Nanobody substitutions against an Azospirillum HNH nuclease domain-containing protein

The surface this nanobody covers on its target, an HNH nuclease domain-containing protein from Azospirillum, combines a partly charged helix with a loop leading into a strand. All structures and binding outcomes here are predictions from a modelled interface, and none is measured.

Target sequence: MPVTPDDARLMDVQQGGRCFFCDGPVGAKATFDHLIPQAYGGIDDPANVVLAHRRCNQRKDDRLPTDEELDRFFALRRSSRLGVWPPLRALRDGDEGADEEERWMTVAQAMARER

Starting nanobody: EVQLVESGGGLVQPGGSLRLSCAASGFTFSSDPYIHWVRRAPGKGEELVARILPKEGITYYADSVKGRFTISADISKNTAYLQMNSLRVEDTAVYYCARGDYDVDSGYIDFTPSHWGQGTLVTVSS

Backbone model:
């Protein structure tokens, strides 16, 4: 389900009016960043979306979120109706020492289970 | 017609306090619009200072004012306030009250206020 105005308002409140990545205040516009990129099957749903500066979103590009970013996301969504997409939980729960290839395989397996 | 009227600006010394008011008409805060305080300093662009959802009581502050400024709203008076404490020279600006709604577009949110007041000048100087 795409982000609605009510979803965007709640995200904005949860993030304190700040960019998810740099923690700097957002101005007149904030972009939707898909934590698991849409290019790799990430869903267009609040459970996979944060608000960010356009520049910060571009700098993230098509990478997976870091462990620190996952911890931050889960903290924001604790008890939230917006939820957390299960592949993000699978990624967070993965091996500490996993390399990027292993992390992508974890995501791919979790996404297959959601189908 | 939607109107926002700011008041309370003036000259104040560093470390001092001011309280700005924003009286709204043509709409009610109970309809839960965003109410913003935005400032424009000489030679600088606009800076979102604070915003509030009056019904929800949910607030946002720019890092530059966090801990010093407090936004609030009185729904019964249809009025928003900005309490400015520990004022600094760099807080010198024209302060605008503005109403905005969330406008979700493909891939982003636009917070740009739809209606603006006339502004009230705050000068912080020795």

Numbering runs sequentially along each chain, without an antibody scheme. Each candidate is made from the running best and compared with it, and its substitutions carry forward only if it takes that place.

1. True or false: E56D, shortening a CDR2 glutamate that grazes target R9, strengthens binding? False; predicted binding gets weaker. The candidate has no reliably modelled pose, so contacts cannot explain the decline.

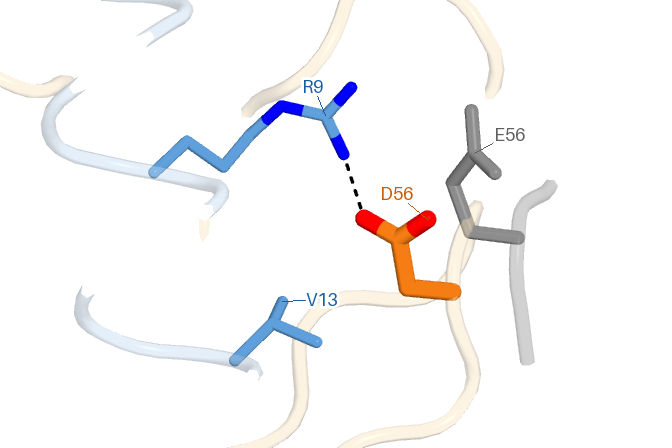
E56D beside target R9 and V13, with the old side chain gray, the new one orange and target residues blue. In every panel, a dashed line is a polar contact in that particular model; the description keeps to bonds found in a majority of the models.

2. In CDR3, Y102 lies against target A8, R9 and D12 and hydrogen-bonds to D12. Would Y102D impair recognition? No, predicted recognition stays steady, and the starting design is kept. The aspartate forms a salt bridge with target R9, which may offset the loss of the ring's contacts in this setting.

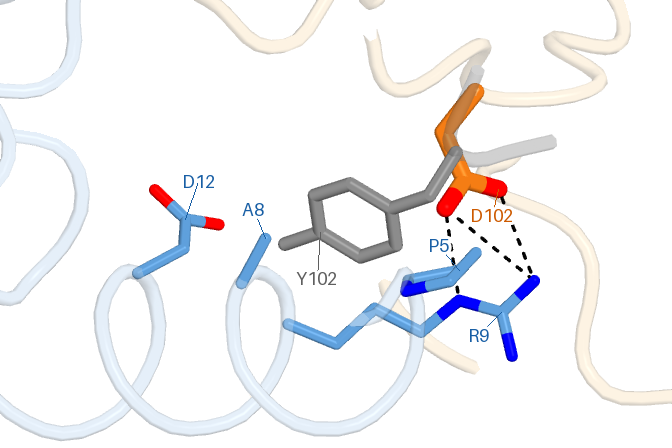
Y102D beside target P5, A8, R9 and D12.

3. CDR3's I109 nestles against target A8, F32 and L51, with a backbone hydrogen bond to A30. Should we expect I109V to improve the binder? Yes, a large improvement is expected, and this becomes the running best. Valine keeps those contacts and adds packing against target A30, while binder Y34 gains packing against target D12. Having one carbon fewer may let the loop sit more snugly.

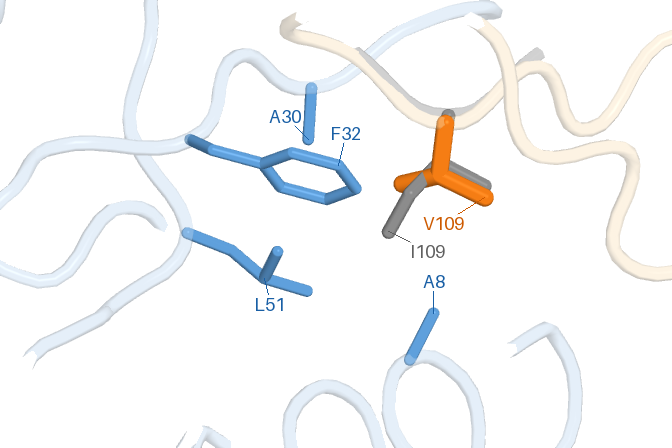
I109V among target A8, A30, F32 and L51.

4. CDR3's F111 touches target D12, V26, A28, K29 and A30, and bonds backbone to backbone with A28. How does F111H affect binding? The predicted impact is strongly negative. No dependable pose emerges, but the smaller, more polar histidine may replace the phenyl ring's broad packing poorly.

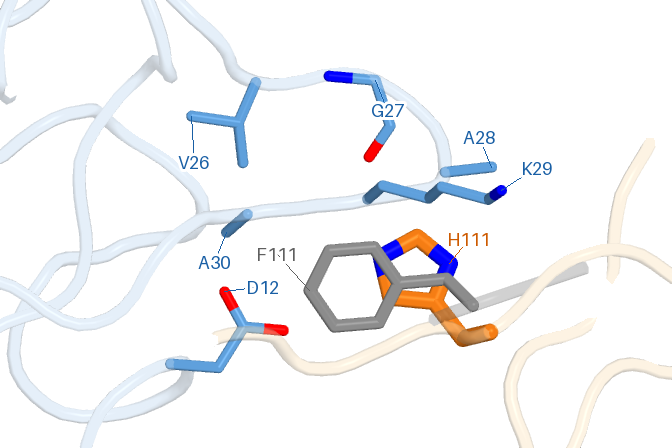
F111H beside target D12 and V26 through A30.

5. Y108, also in CDR3, rests on target K29 and T31. Is the Y108I candidate a stronger binder? No, it is predicted to be far weaker. Isoleucine keeps only the contact with target K29, suggesting that a ring spans this strand better than a short, branched side chain.

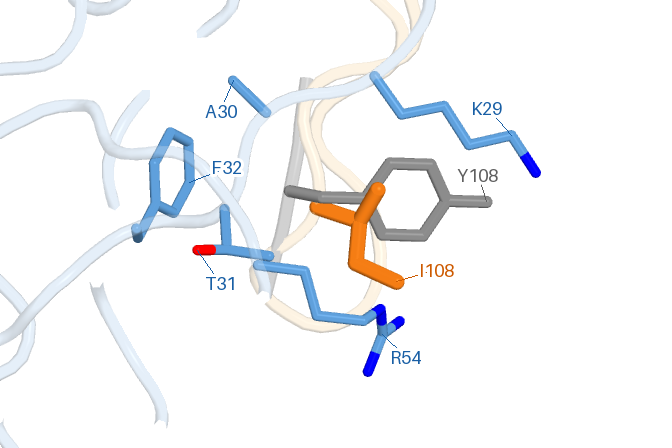
Y108I beside target K29 through F32 and R54.

6. Binder Y102 covers target P5, A8, R9 and D12, binder V104 meets target P5 and F32, and binder Y108 meets target K29 and T31. What happens with Y102I + V104I + Y108F? Predicted binding stays level, so the running best stands. Binder I102 loses target D12, hydrogen bond included, binder I104 adds target T4, and binder F108 trades target K29 for R54. Gains and losses may cancel, though the individual effects cannot be separated.

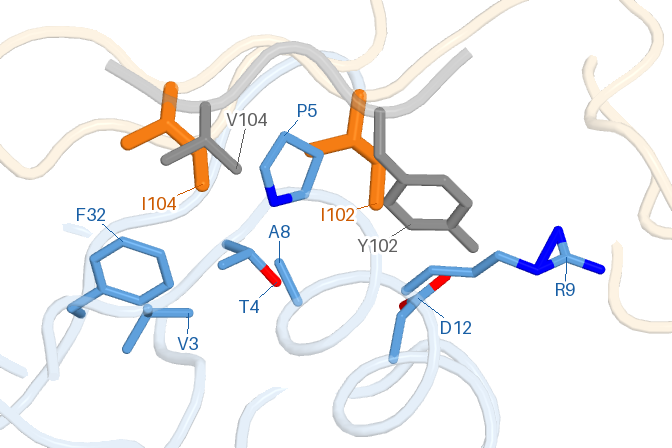
V104I and Y102I near target T4, P5, A8, R9, D12 and F32.

7. True or false: V104Y, replacing the CDR3 valine against target P5 and F32, strengthens binding? False; computed binding gets much weaker. The pose is uncertain, but tyrosine may be too bulky for a spot that accepts isoleucine in a combined change.

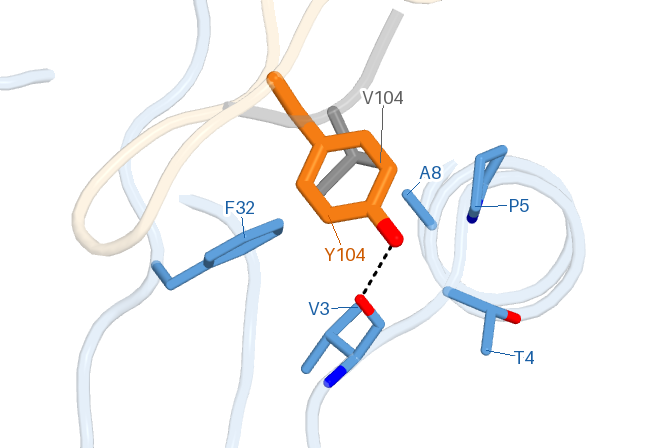
V104Y near target V3, T4, P5, A8 and F32.

8. CDR1's Y34 presses against target D12 and hydrogen-bonds to it. Is it true that Y34G would impair recognition? True, predicted recognition is severely impaired. Glycine only grazes target R9, and binder R51 exchanges its bond to the target V26 backbone for a salt bridge with D12. That bridge apparently cannot make up for the missing tyrosine.

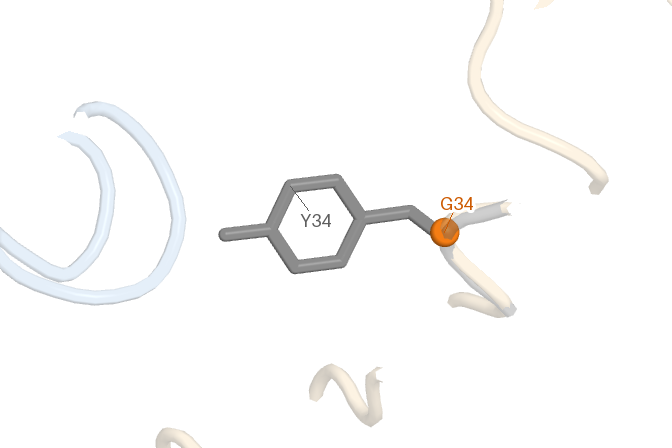
Y34G, with the old binder laid onto the new pose and no target residue near enough to draw.

9. With V109 now in the binder, Y102 touches target P5, A8, R9 and D12 and still hydrogen-bonds to D12. Should we expect Y102D to help here? No, expect a steep decline. The salt bridge to target R9 forms again, but binder F111 loses target V26 and K29, and binder R51 shifts from target V26 to D12. The earlier neutral result does not transfer, perhaps because the substitution now disturbs the hold on the target loop.

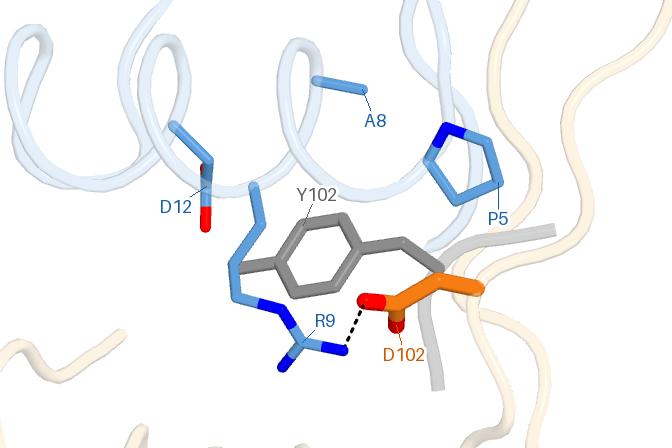
Y102D in the V109 binder, beside target P5, A8, R9 and D12.

10. CDR3's T112 only brushes target A28. How would you describe the impact of T112G? Positive, by prediction, and it joins I109V in the running best. Glycine makes a backbone hydrogen bond with target A28, although binder V109 loses target L51 and binder F111 loses target D12. Glycine's flexibility probably lets the two backbones align.

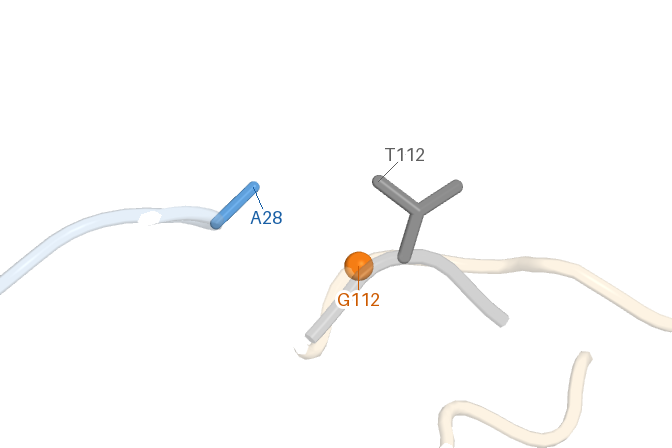
T112G beside target A28.

11. CDR2's R51 hydrogen-bonds to the backbone of target V26 and G27. Is the R51G candidate a stronger binder? No, its modelled binding is far weaker. There is no trustworthy pose to inspect, but glycine has no side chain to reach that loop, a plausible cause.

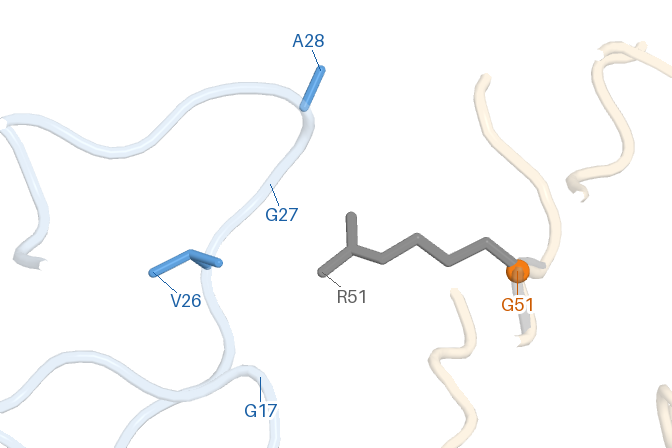
R51G laid onto the earlier design's pose, near target G17, V26, G27 and A28.

12. What happens when Y102W enlarges the CDR3 ring that covers target P5, A8, R9 and D12? Binding is predicted to deteriorate. Tryptophan keeps the first three contacts but loses both packing and the hydrogen bond at target D12. Isoleucine loses these too in candidate 6 without a net cost, so tryptophan's bulk may also matter.

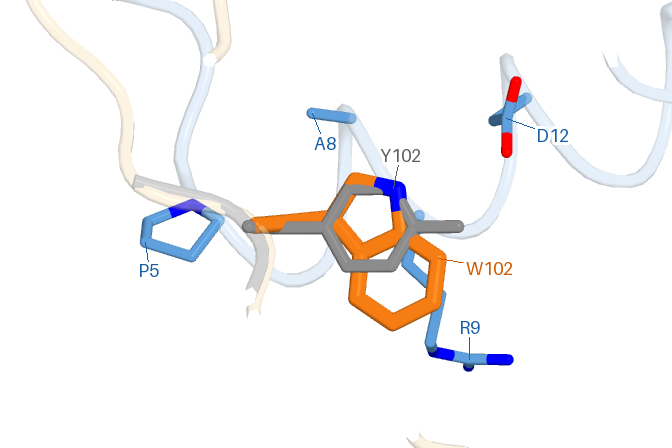
Y102W beside target P5, A8, R9 and D12.

13. Binder Y34 bonds to target D12, binder R51 to the backbone of target V26 and G27, and binder V104 sits against target P5 and F32. True or false: Y34T + R51T + V104M strengthens binding? False; predicted binding falls sharply, and the pose is unresolved. The threonines may be too short to keep the hydrogen bonds, but no single substitution can be blamed.

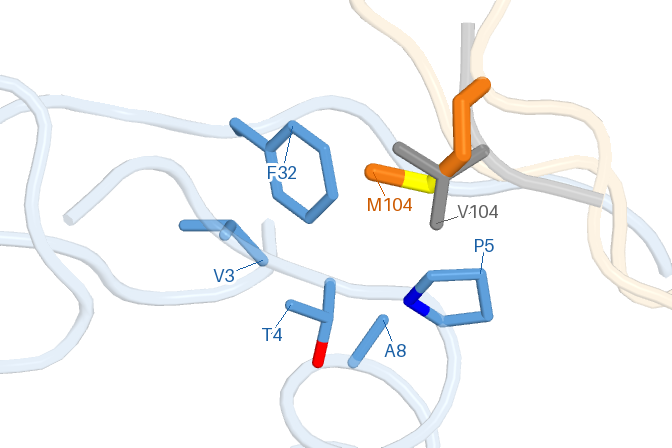
V104M near target V3, T4, P5, A8 and F32.

14. CDR1's D32 forms a salt bridge with target R9. Would D32Q impair recognition? No, modelled recognition holds steady, and the running best is unchanged. Glutamine hydrogen-bonds to target R9 and lies against it, suggesting that a neutral polar partner can stand in for the charge.

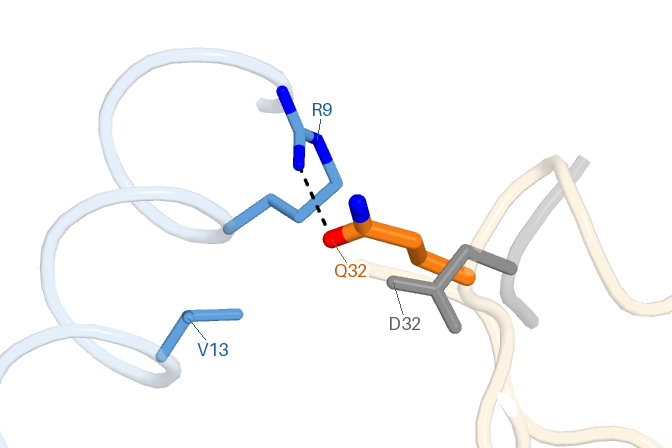
D32Q beside target R9 and V13.

15. In CDR3, D105 skims target F32, while binder V109 touches target A8, A30 and F32, and binder S114 has no lasting contact. Should we expect improvement from D105S + V109I + S114D? No, a large decline is expected. Contacts at all three positions stay the same and do not explain it. Reversing the favorable I109V is a reasonable suspect, but this candidate does not isolate it.

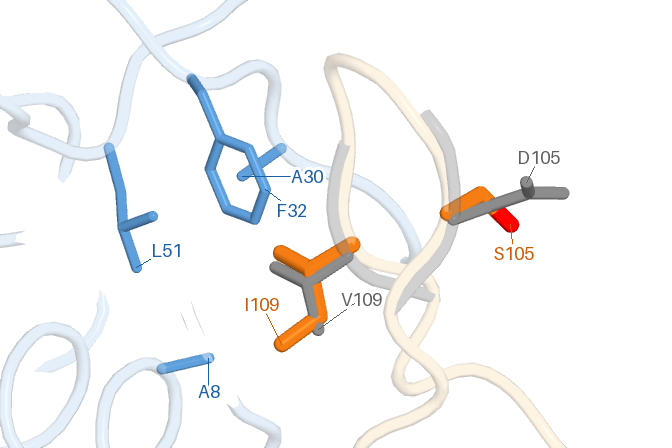
V109I and D105S with target A8, A30, F32 and L51.

16. Binder R51 bonds to the backbone of target V26 and G27, binder D103 has no stable contact, and binder D105 skims target F32. What is the impact of R51Q + D103Y + D105S? The prediction is positive, making this the running best. Glutamine keeps the bond to target G27 and packs against it, while the other two positions gain no contacts. Binder Y60 adds target G27, binder V109 regains target L51, and binder D110 loses target K29. A closer fit around the target loop may help, but the credit belongs to the three substitutions together.

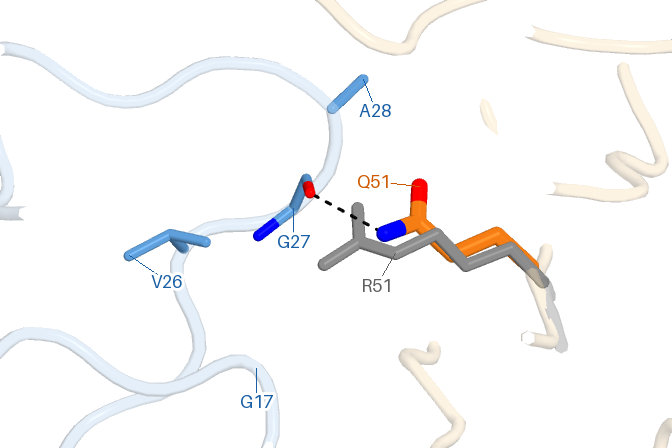
R51Q near target G17, V26, G27 and A28.

The overall best design carries R51Q + D103Y + D105S + I109V + T112G and is predicted to bind far better than the start, with a confidently modelled interface.

Final sequence: EVQLVESGGGLVQPGGSLRLSCAASGFTFSSDPYIHWVRRAPGKGEELVAQILPKEGITYYADSVKGRFTISADISKNTAYLQMNSLRVEDTAVYYCARGDYYVSSGYVDFGPSHWGQGTLVTVSS

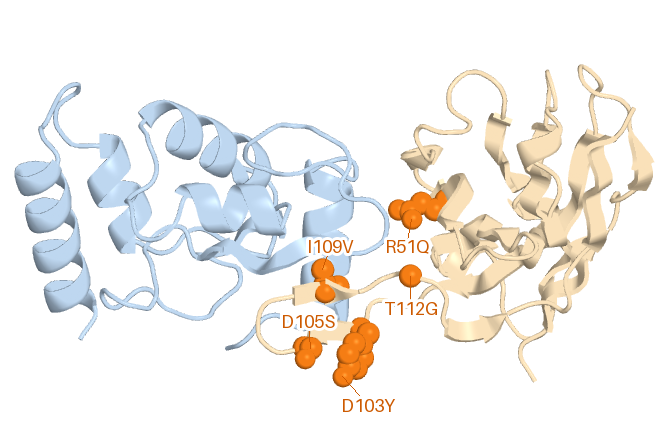
The final complex, with the target pale blue, the binder pale orange and side chains that differ from the start as orange spheres.

Against this target, the predictions favor a CDR3 that follows the strand and adjoining loop, with binder G107, V109, F111 and G112 making backbone hydrogen bonds to target F32, A30 and A28. They prefer compact valine at binder position 109, glycine at 112, phenylalanine at 111, an aromatic ring at 108 and a modest aliphatic side chain at 104.

At the helix, they favor binder tyrosines at 34 and 102 facing target D12, and aspartate or glutamine at binder position 32 facing target R9. Binder position 51 suits a hydrogen-bond donor long enough to reach the target G27 backbone. They argue against glycine at binder positions 34 or 51, aspartate at 56, aspartate or tryptophan at 102, tyrosine at 104, isoleucine at 108 and histidine at 111.